# A nanobody against a UspA-family universal stress protein

A surface that mixes carboxylates with exposed hydrophobic groups poses an awkward chemical problem: a binder must cover the nonpolar parts without stranding charges away from water. Such is this site on a nucleotide-binding universal stress protein of the UspA family from Desulfovibrionaceae, whose sequence here may represent a single domain. The structures and binding outcomes are all predictions, with no affinity measurements behind them.

Target sequence: MKILMALDPFGDSKKVLDEAVRQAKSLNAMLTILAVAETFRDTEHDYAGLSGANEALFTQVRRKADAVKLEAIKHGVPPTVIVEAGPSPAQNILDWAEEEDADLIVMGHREKKGLDRFLLGSVTAKVIAHAQCSVFVVR

Starting nanobody: QVQLQESGGGLVQPGGSLRLSCAASGSISRFRQTGWYRQPPGKQREWVATIFRDGLKFYADSVKGRFAISRDNAKNTVYLQMNDLKPEDTAVYYCNAHLGSTESWGQGTQVTVSS

This is the structural model for those sequences.
């Protein structure tokens, strides 16, 4: 049994982590935590400056993922933690879930910058629309 | 299971260069990412560089511009070219790889930069 937790690197991860841990314990499942640094492709307008921003973002996302790993260990569920980069975090999540035969995706309801409590974040909406497995959306 | 073995460590003067190799027992084209970490004396292991399956590369701020990660799929080997080495680069260097949800680590190779 494989559970994929999609970590929002800029949001409050506590509720999503608590649920992912609860599901992993209940199902006696392996937990993978995936965090994605949303990056931009190089263009003629975006030389060293944008590349530096992508690397700073990746480093920041890695630090957040490592902190969440420590929290999961404290709750008795040692996860595998993966940090990736790409222009579409939803695609990274979907690709990982398909390639690894994930049985369940656990993720948040909205992005940190969400507008309305009724709107799904764009990443979450895309994952729900295209996932081949069950998606547990944590509110 | 994939086995990883680092080599190429040693003693070098400040400003010198070393090339580390990480040989894999299986096809590295299957890895979603491979990378290098290092553990300085008395400190925690820290991330150094990552190369993804699509060739995208990321570096820690402390090594950016001095280190270069690369791979050779035909030789099942990942490299870390380390230039302009400084005493603070002294550490045991580990390669790691992610094959699915499984994380594999090498045994490490010592790099010492002496003033």
């Amino acid at each position: 049994m494989k559970i994929l937790m999609a970590l929002d690197p800029f949001g409050d991860s506590k509720k999503v982590l608590d649920e992912a841990v609860r599901q992993a314990k209940s199902l006696n499942a392996m937990l993978t935590i995936l965090a994605v640094a949303e990056t931009f492709r190089d263009t003629e307008h975006d030389y060293a400056g944008l590349s530096g921003a992508n690397e700073a973002l990746f480093t920041q996302v890695r630090r957040k993922a490592d902190a969440v790993k420590l929290e999961a260990i404290k709750h008795g569920v040692p996860p595998t933690v993966i940090v990736e980069a790409g222009p579409s975090p939803a695609q990274n999540i979907l690709d990982w879930a398909e390639e690894e035969d994930a049985d369940l995706i656990v993720m948040g309801h909205r992005e940190k910058k969400g507008l309305d409590r009724f709107l799904l974040g764009s990443v979450t909406a895309k994952v729900i629309a295209h996932a081949q497995c069950s998606v547990f959306v944590v509110r | 299971q994939v086995q990883l073995q680092e080599s190429g460590g040693g003693l070098v003067q400040p400003g010198g260069s070393l090339r580390l190799s990480c040989a894999a027992s299986g096809s590295i084209s299957r890895f979603r990412q491979t990378g290098w970490y290092r553990q300085p004396p008395g400190k925690q292991r820290e991330w150094v560089a990552t190369i993804f399956r699509d060739g995208l590369k990321f570096y820690a701020d402390s090594v950016k511009g001095r280190f270069a990660i690369s791979r050779d799929n035909a030789k099942n080997t990942v490299y870390l070219q380390m230039n302009d080495l400084k005493p603070e680069d002294t550490a045991v260097y580990y390669c790691n790889a992610h094959l699915g949800s499984t994380e594999s680590w090498g045994q490490g190779t010592q790099v010492t930069v002496s003033s």

Numbering is sequential along each chain and follows no antibody scheme. Substitutions are always in the binder, and each variant is made from, and compared with, the best design so far.

## Contacts with the target's helices and strands

With phenylalanine 58 to tyrosine, in CDR2, predicted affinity is essentially unchanged. The phenylalanine lies against the target's Asn54, Glu55, Phe58 and Ala85. Tyrosine keeps the Glu55 and Phe58 contacts, while the binder's Trp47 gains one with target Thr59. The hydroxyl appears to offer no net benefit, and the starting design stays.

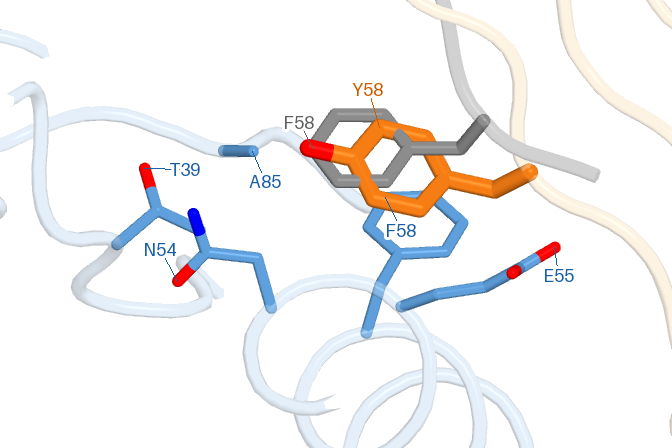
Phenylalanine 58 to tyrosine near target Glu55 and Phe58, with the old side chain gray, the new one orange and target residues blue. Dashes in these pictures mark polar contacts in a single prediction; some don't hold up in repeat predictions, and the text doesn't count them.

Changing histidine 98 to phenylalanine, in CDR3, improves the modelled interface. Histidine touches the target's Ile82, whereas phenylalanine also reaches Thr80. A larger, less polar ring probably covers this strand surface better, and the substitution is carried forward.

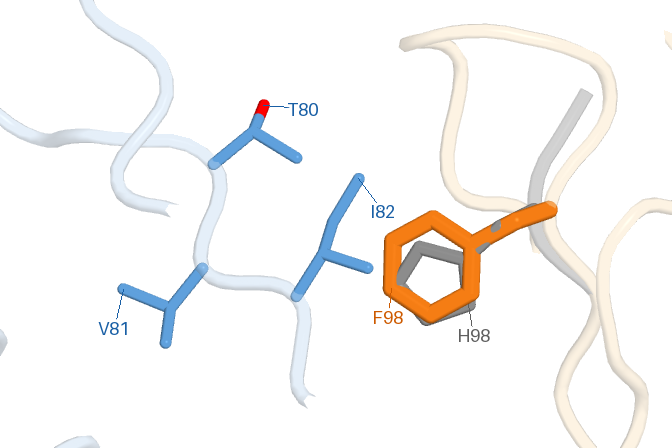
Histidine 98 to phenylalanine beside target Thr80, Val81 and Ile82.

Four CDR2 substitutions come next: phenylalanine 52 to tryptophan, aspartate 54 to tyrosine, leucine 56 to arginine and phenylalanine 58 to tyrosine. Computed binding falls sharply, and the variant, which has no reliable pose, is dropped. Binder Phe52 normally rests on target Phe58 and Glu84, while positions 54 and 56 make little contact. Crowding is plausible, but no single change can be blamed.

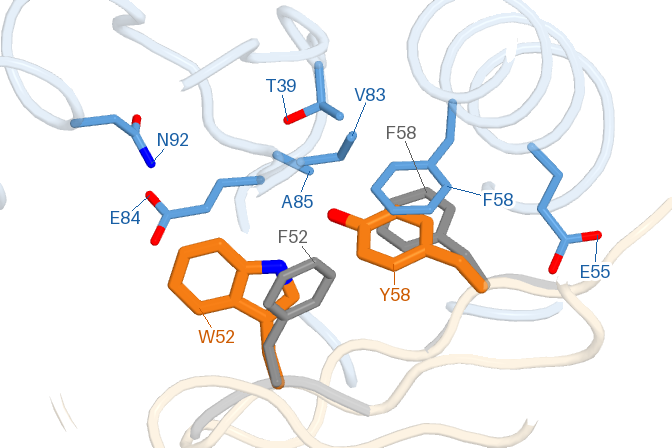
Phenylalanine 52 to tryptophan and phenylalanine 58 to tyrosine, laid onto the earlier pose near target Phe58, Glu84 and Ala85.

When phenylalanine 52 to leucine and phenylalanine 58 to tyrosine accompany serine 101 to alanine, predicted affinity is higher. Leu52 keeps contact with target Phe58 and exchanges Glu84 for Ala85, a more natural nonpolar partner. In CDR3, Ala101 gives up serine's side-chain hydrogen bond but keeps the backbone bond to target Glu100, nestling against that residue and Trp96. The binder's Arg32 and Gln33 also reach target Ile82, and Arg32 adds a salt bridge to Glu100. All three substitutions are kept, with their individual contributions unresolved.

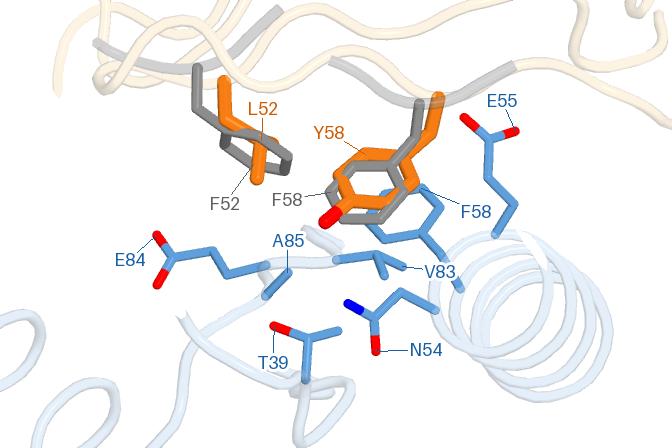
Phenylalanine 58 to tyrosine and phenylalanine 52 to leucine near target Glu55, Phe58 and Ala85.

## The loop margins and their neighbours

The next variant combines isoleucine 28 to valine, arginine 30 to serine and threonine 34 to valine in CDR1 with threonine 102 to aspartate in CDR3. Computed binding goes up, and all four are retained. None of these positions touches the target consistently, before or after. Binder Phe98 gains target Trp96, while Arg32 loses its contact with Ile82 and its salt bridges to Glu99 and Glu100. The loops may settle differently, but the contacts alone do not explain the gain.

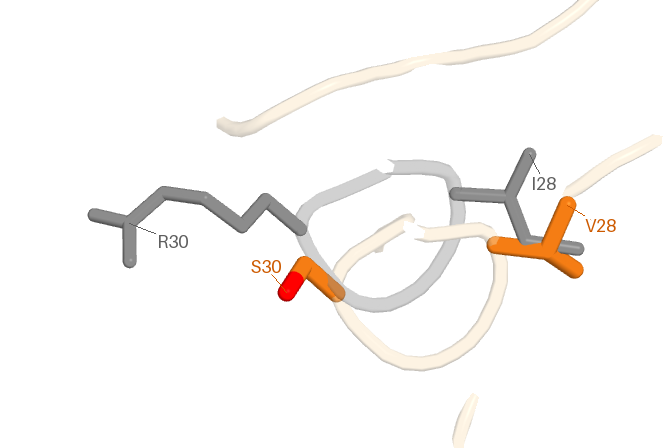
Isoleucine 28 to valine and arginine 30 to serine, with no target residue near enough to draw.

Together, leucine 52 to isoleucine, leucine 56 to tyrosine, phenylalanine 98 to tyrosine and alanine 101 to valine are predicted to be very harmful. Yet new contacts appear: Ile52 meets target Phe58, Tyr56 hydrogen-bonds to target Arg41, and Tyr98 bonds to the target's Val81 backbone while losing Trp96. Val101 leaves target Glu99 and Glu100 for Lys2, Met30 and Thr80, and binder Gln33 loses Ile82. A displaced CDR3 may outweigh the added bonds, and the set is discarded.

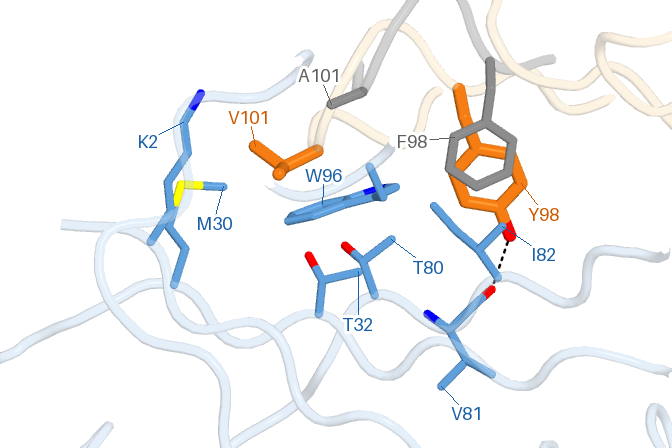
Alanine 101 to valine and phenylalanine 98 to tyrosine near target Met30, Thr80, Val81 and Trp96.

## CDR1 and CDR3 beside the acidic patch

Glutamine 33 to aspartate, in CDR1, makes predicted affinity much lower and leaves the pose uncertain. Glutamine lies on target Ile82 and hydrogen-bonds to the Val83 backbone. Aspartate is shorter, cannot donate a hydrogen bond when ionised and brings negative charge near target Glu84, any of which could explain the loss. Glutamine stays.

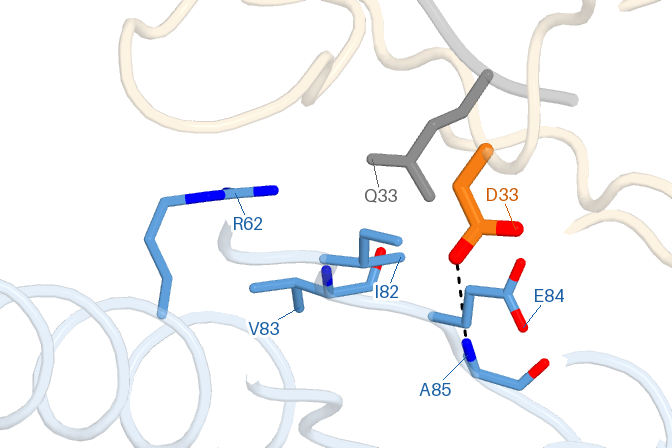
Glutamine 33 to aspartate beside target Ile82, Val83 and Glu84.

The modelled interface deteriorates severely with arginine 32 to methionine, phenylalanine 98 to threonine and glycine 100 to leucine. No dependable pose emerges, and none is kept. The variant removes the charge that pairs with target Glu84 and the ring that covers Thr80, Ile82 and Trp96, while adding bulk where glycine grazes Trp96 and Glu99. These effects cannot be separated.

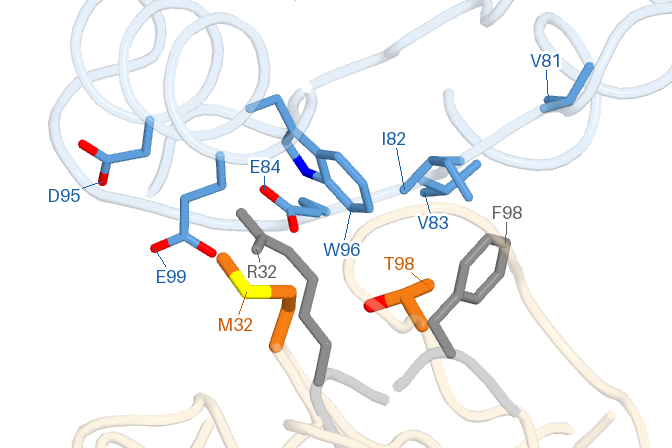
Phenylalanine 98 to threonine and arginine 32 to methionine near target Ile82, Glu84 and Trp96.

On its own, glycine 100 to aspartate sends computed binding steeply down, with no settled pose. Although glycine only brushes target Trp96 and Glu99, a carboxylate here may repel Glu99, or the loop may need glycine's backbone freedom. The glycine is retained.

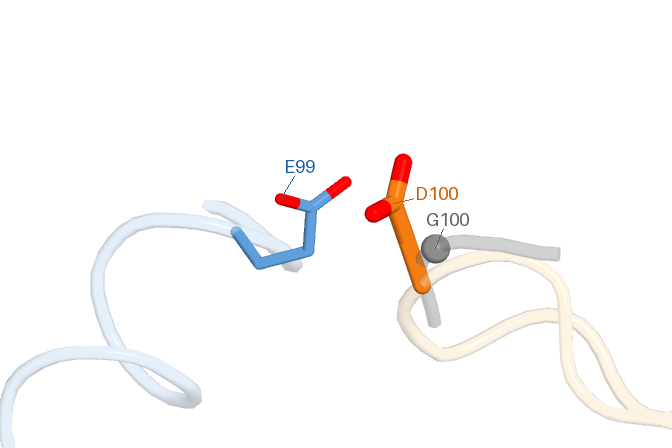
Glycine 100 to aspartate, laid onto the earlier pose beside target Glu99.

A further variant carries leucine 56 to valine, tyrosine 59 to threonine, phenylalanine 98 to methionine and glycine 100 to serine. Predicted affinity is far lower, and the variant, which cannot be placed with confidence, is set aside. Binder Leu56 has no stable contact, and Tyr59 bonds to target Thr59 through its backbone, which threonine could also do. Suspicion therefore falls on the CDR3 ring and glycine, though neither is isolated.

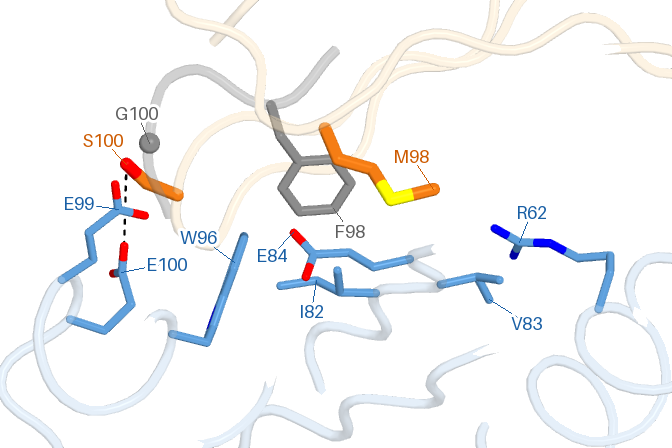
Phenylalanine 98 to methionine and glycine 100 to serine near target Ile82, Trp96 and Glu99.

## Around target Phe58 and Trp96

Combining leucine 52 to glycine, leucine 56 to phenylalanine and tyrosine 58 to threonine is predicted to be strongly harmful. No credible pose remains, and the changes are rejected. By now binder Leu52 only skims target Ala85, whereas Tyr58 covers Glu55, Phe58 and Ala85. Losing that ring may matter most, although the glycine could also loosen CDR2.

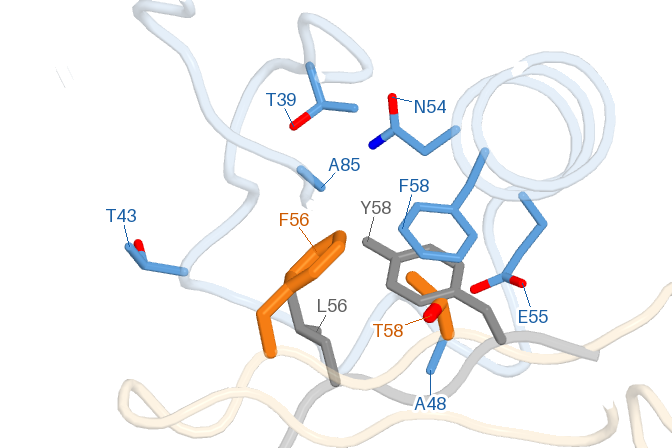
Tyrosine 58 to threonine and leucine 56 to phenylalanine near target Asn54, Glu55 and Phe58.

With tyrosine 58 to asparagine alone, the modelled interface deteriorates greatly. Asparagine still touches target Phe58 and forms hydrogen bonds to Thr59 and the Glu55 backbone, but it misses Ala85. The binder's Trp47 also loses target Phe58, and Tyr59 loses its backbone bond. Small polar contacts seem a poor exchange for a broad ring, so tyrosine remains.

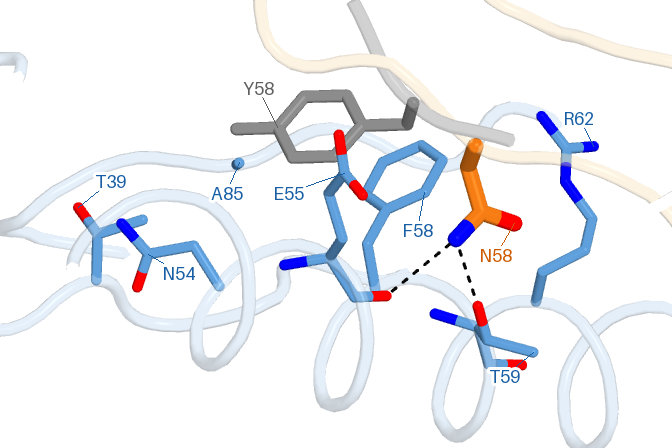
Tyrosine 58 to asparagine among target Glu55, Phe58 and Thr59.

Computed binding goes down with alanine 101 to histidine. Alanine fits against target Trp96, Glu99 and Glu100. Histidine keeps Trp96, bonds to Glu100 through its backbone and extends to target Met30 and Thr32, but binder Phe98 loses Trp96. As with the earlier valine, extra bulk may shift CDR3, and alanine is kept.

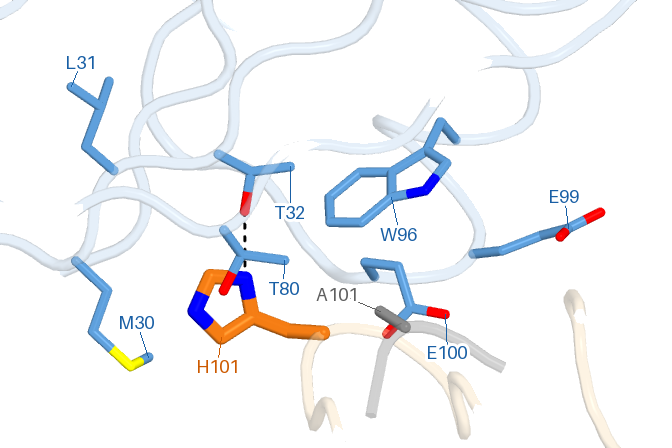
Alanine 101 to histidine near target Met30, Thr32, Trp96 and Glu100.

Replacing arginine 32 with phenylalanine gives a much lower predicted affinity and no well-defined pose. Arginine both lies on target Trp96 and forms a salt bridge with Glu84. A ring could supply packing but cannot pair with the carboxylate, a shortcoming shared by the earlier methionine. Arginine stays.

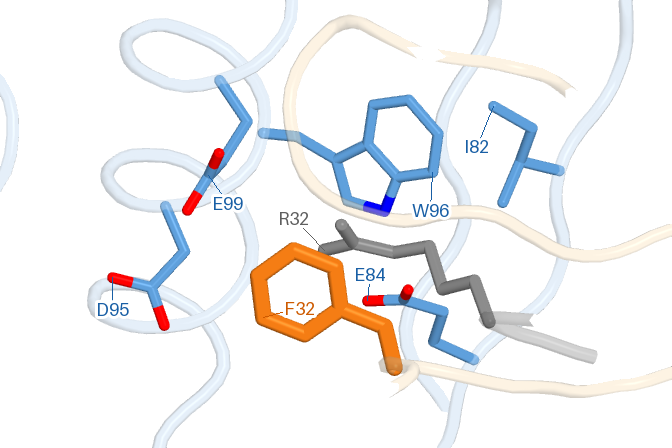
Arginine 32 to phenylalanine near target Glu84, Trp96 and Glu99.

Tyrosine 58 to lysine is predicted to be harmful, though less so than asparagine. Lysine forms a salt bridge with target Glu55 and still touches Phe58, but contact with Ala85 and the backbone bond from binder Tyr59 disappear. Its charge and long chain probably compensate only partly for the ring, and tyrosine is retained.

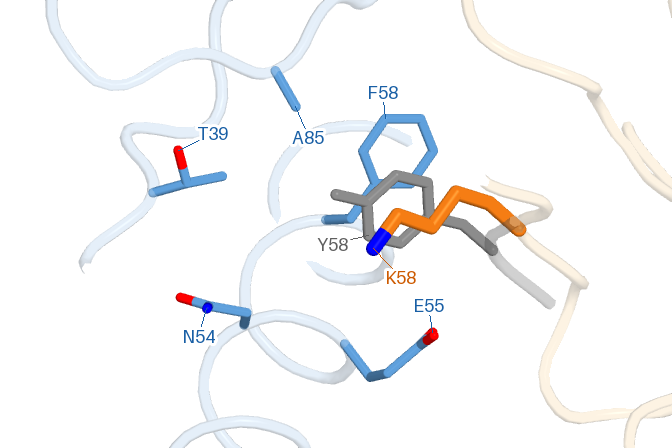
Tyrosine 58 to lysine beside target Glu55, Phe58 and Ala85.

## The interface as a whole

The best design overall carries Val28, Ser30, Val34, Leu52, Tyr58, Phe98, Ala101 and Asp102. Its interface is modelled with confidence, and its predicted affinity is far higher than that of the starting nanobody.

Final sequence: QVQLQESGGGLVQPGGSLRLSCAASGSVSSFRQVGWYRQPPGKQREWVATILRDGLKYYADSVKGRFAISRDNAKNTVYLQMNDLKPEDTAVYYCNAFLGADESWGQGTQVTVSS

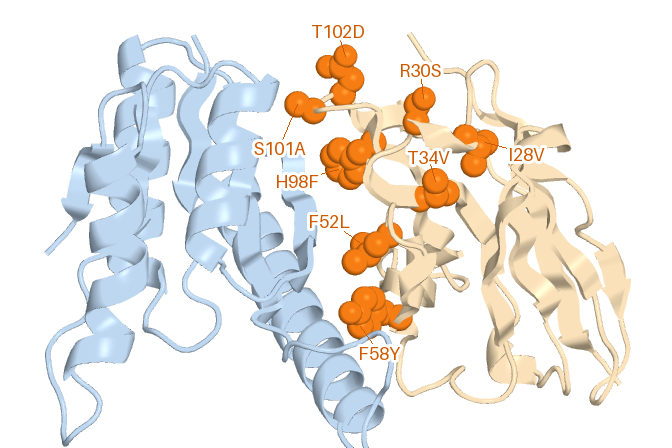
The final complex, with the target pale blue, the binder pale orange and side chains that differ from the start as orange spheres.

The predictions favor two aromatic anchors on the binder: tyrosine or phenylalanine at 58 against target Glu55, Phe58 and Ala85, and phenylalanine at 98 across target Thr80, Ile82 and Trp96. Between them, binder Arg32 supplies positive charge for target Glu84, and Gln33 a neutral amide for the Val83 backbone. The framework's Tyr37 and Trp47, never varied, engage target Arg62 and its helix. CDR3 fares best with glycine at 100 and a small side chain at 101. The changes to avoid are aspartate at 33 or 100, loss of the charge at 32, bulk at 101, and trading the ring at 58 for a hydrogen bond or salt bridge.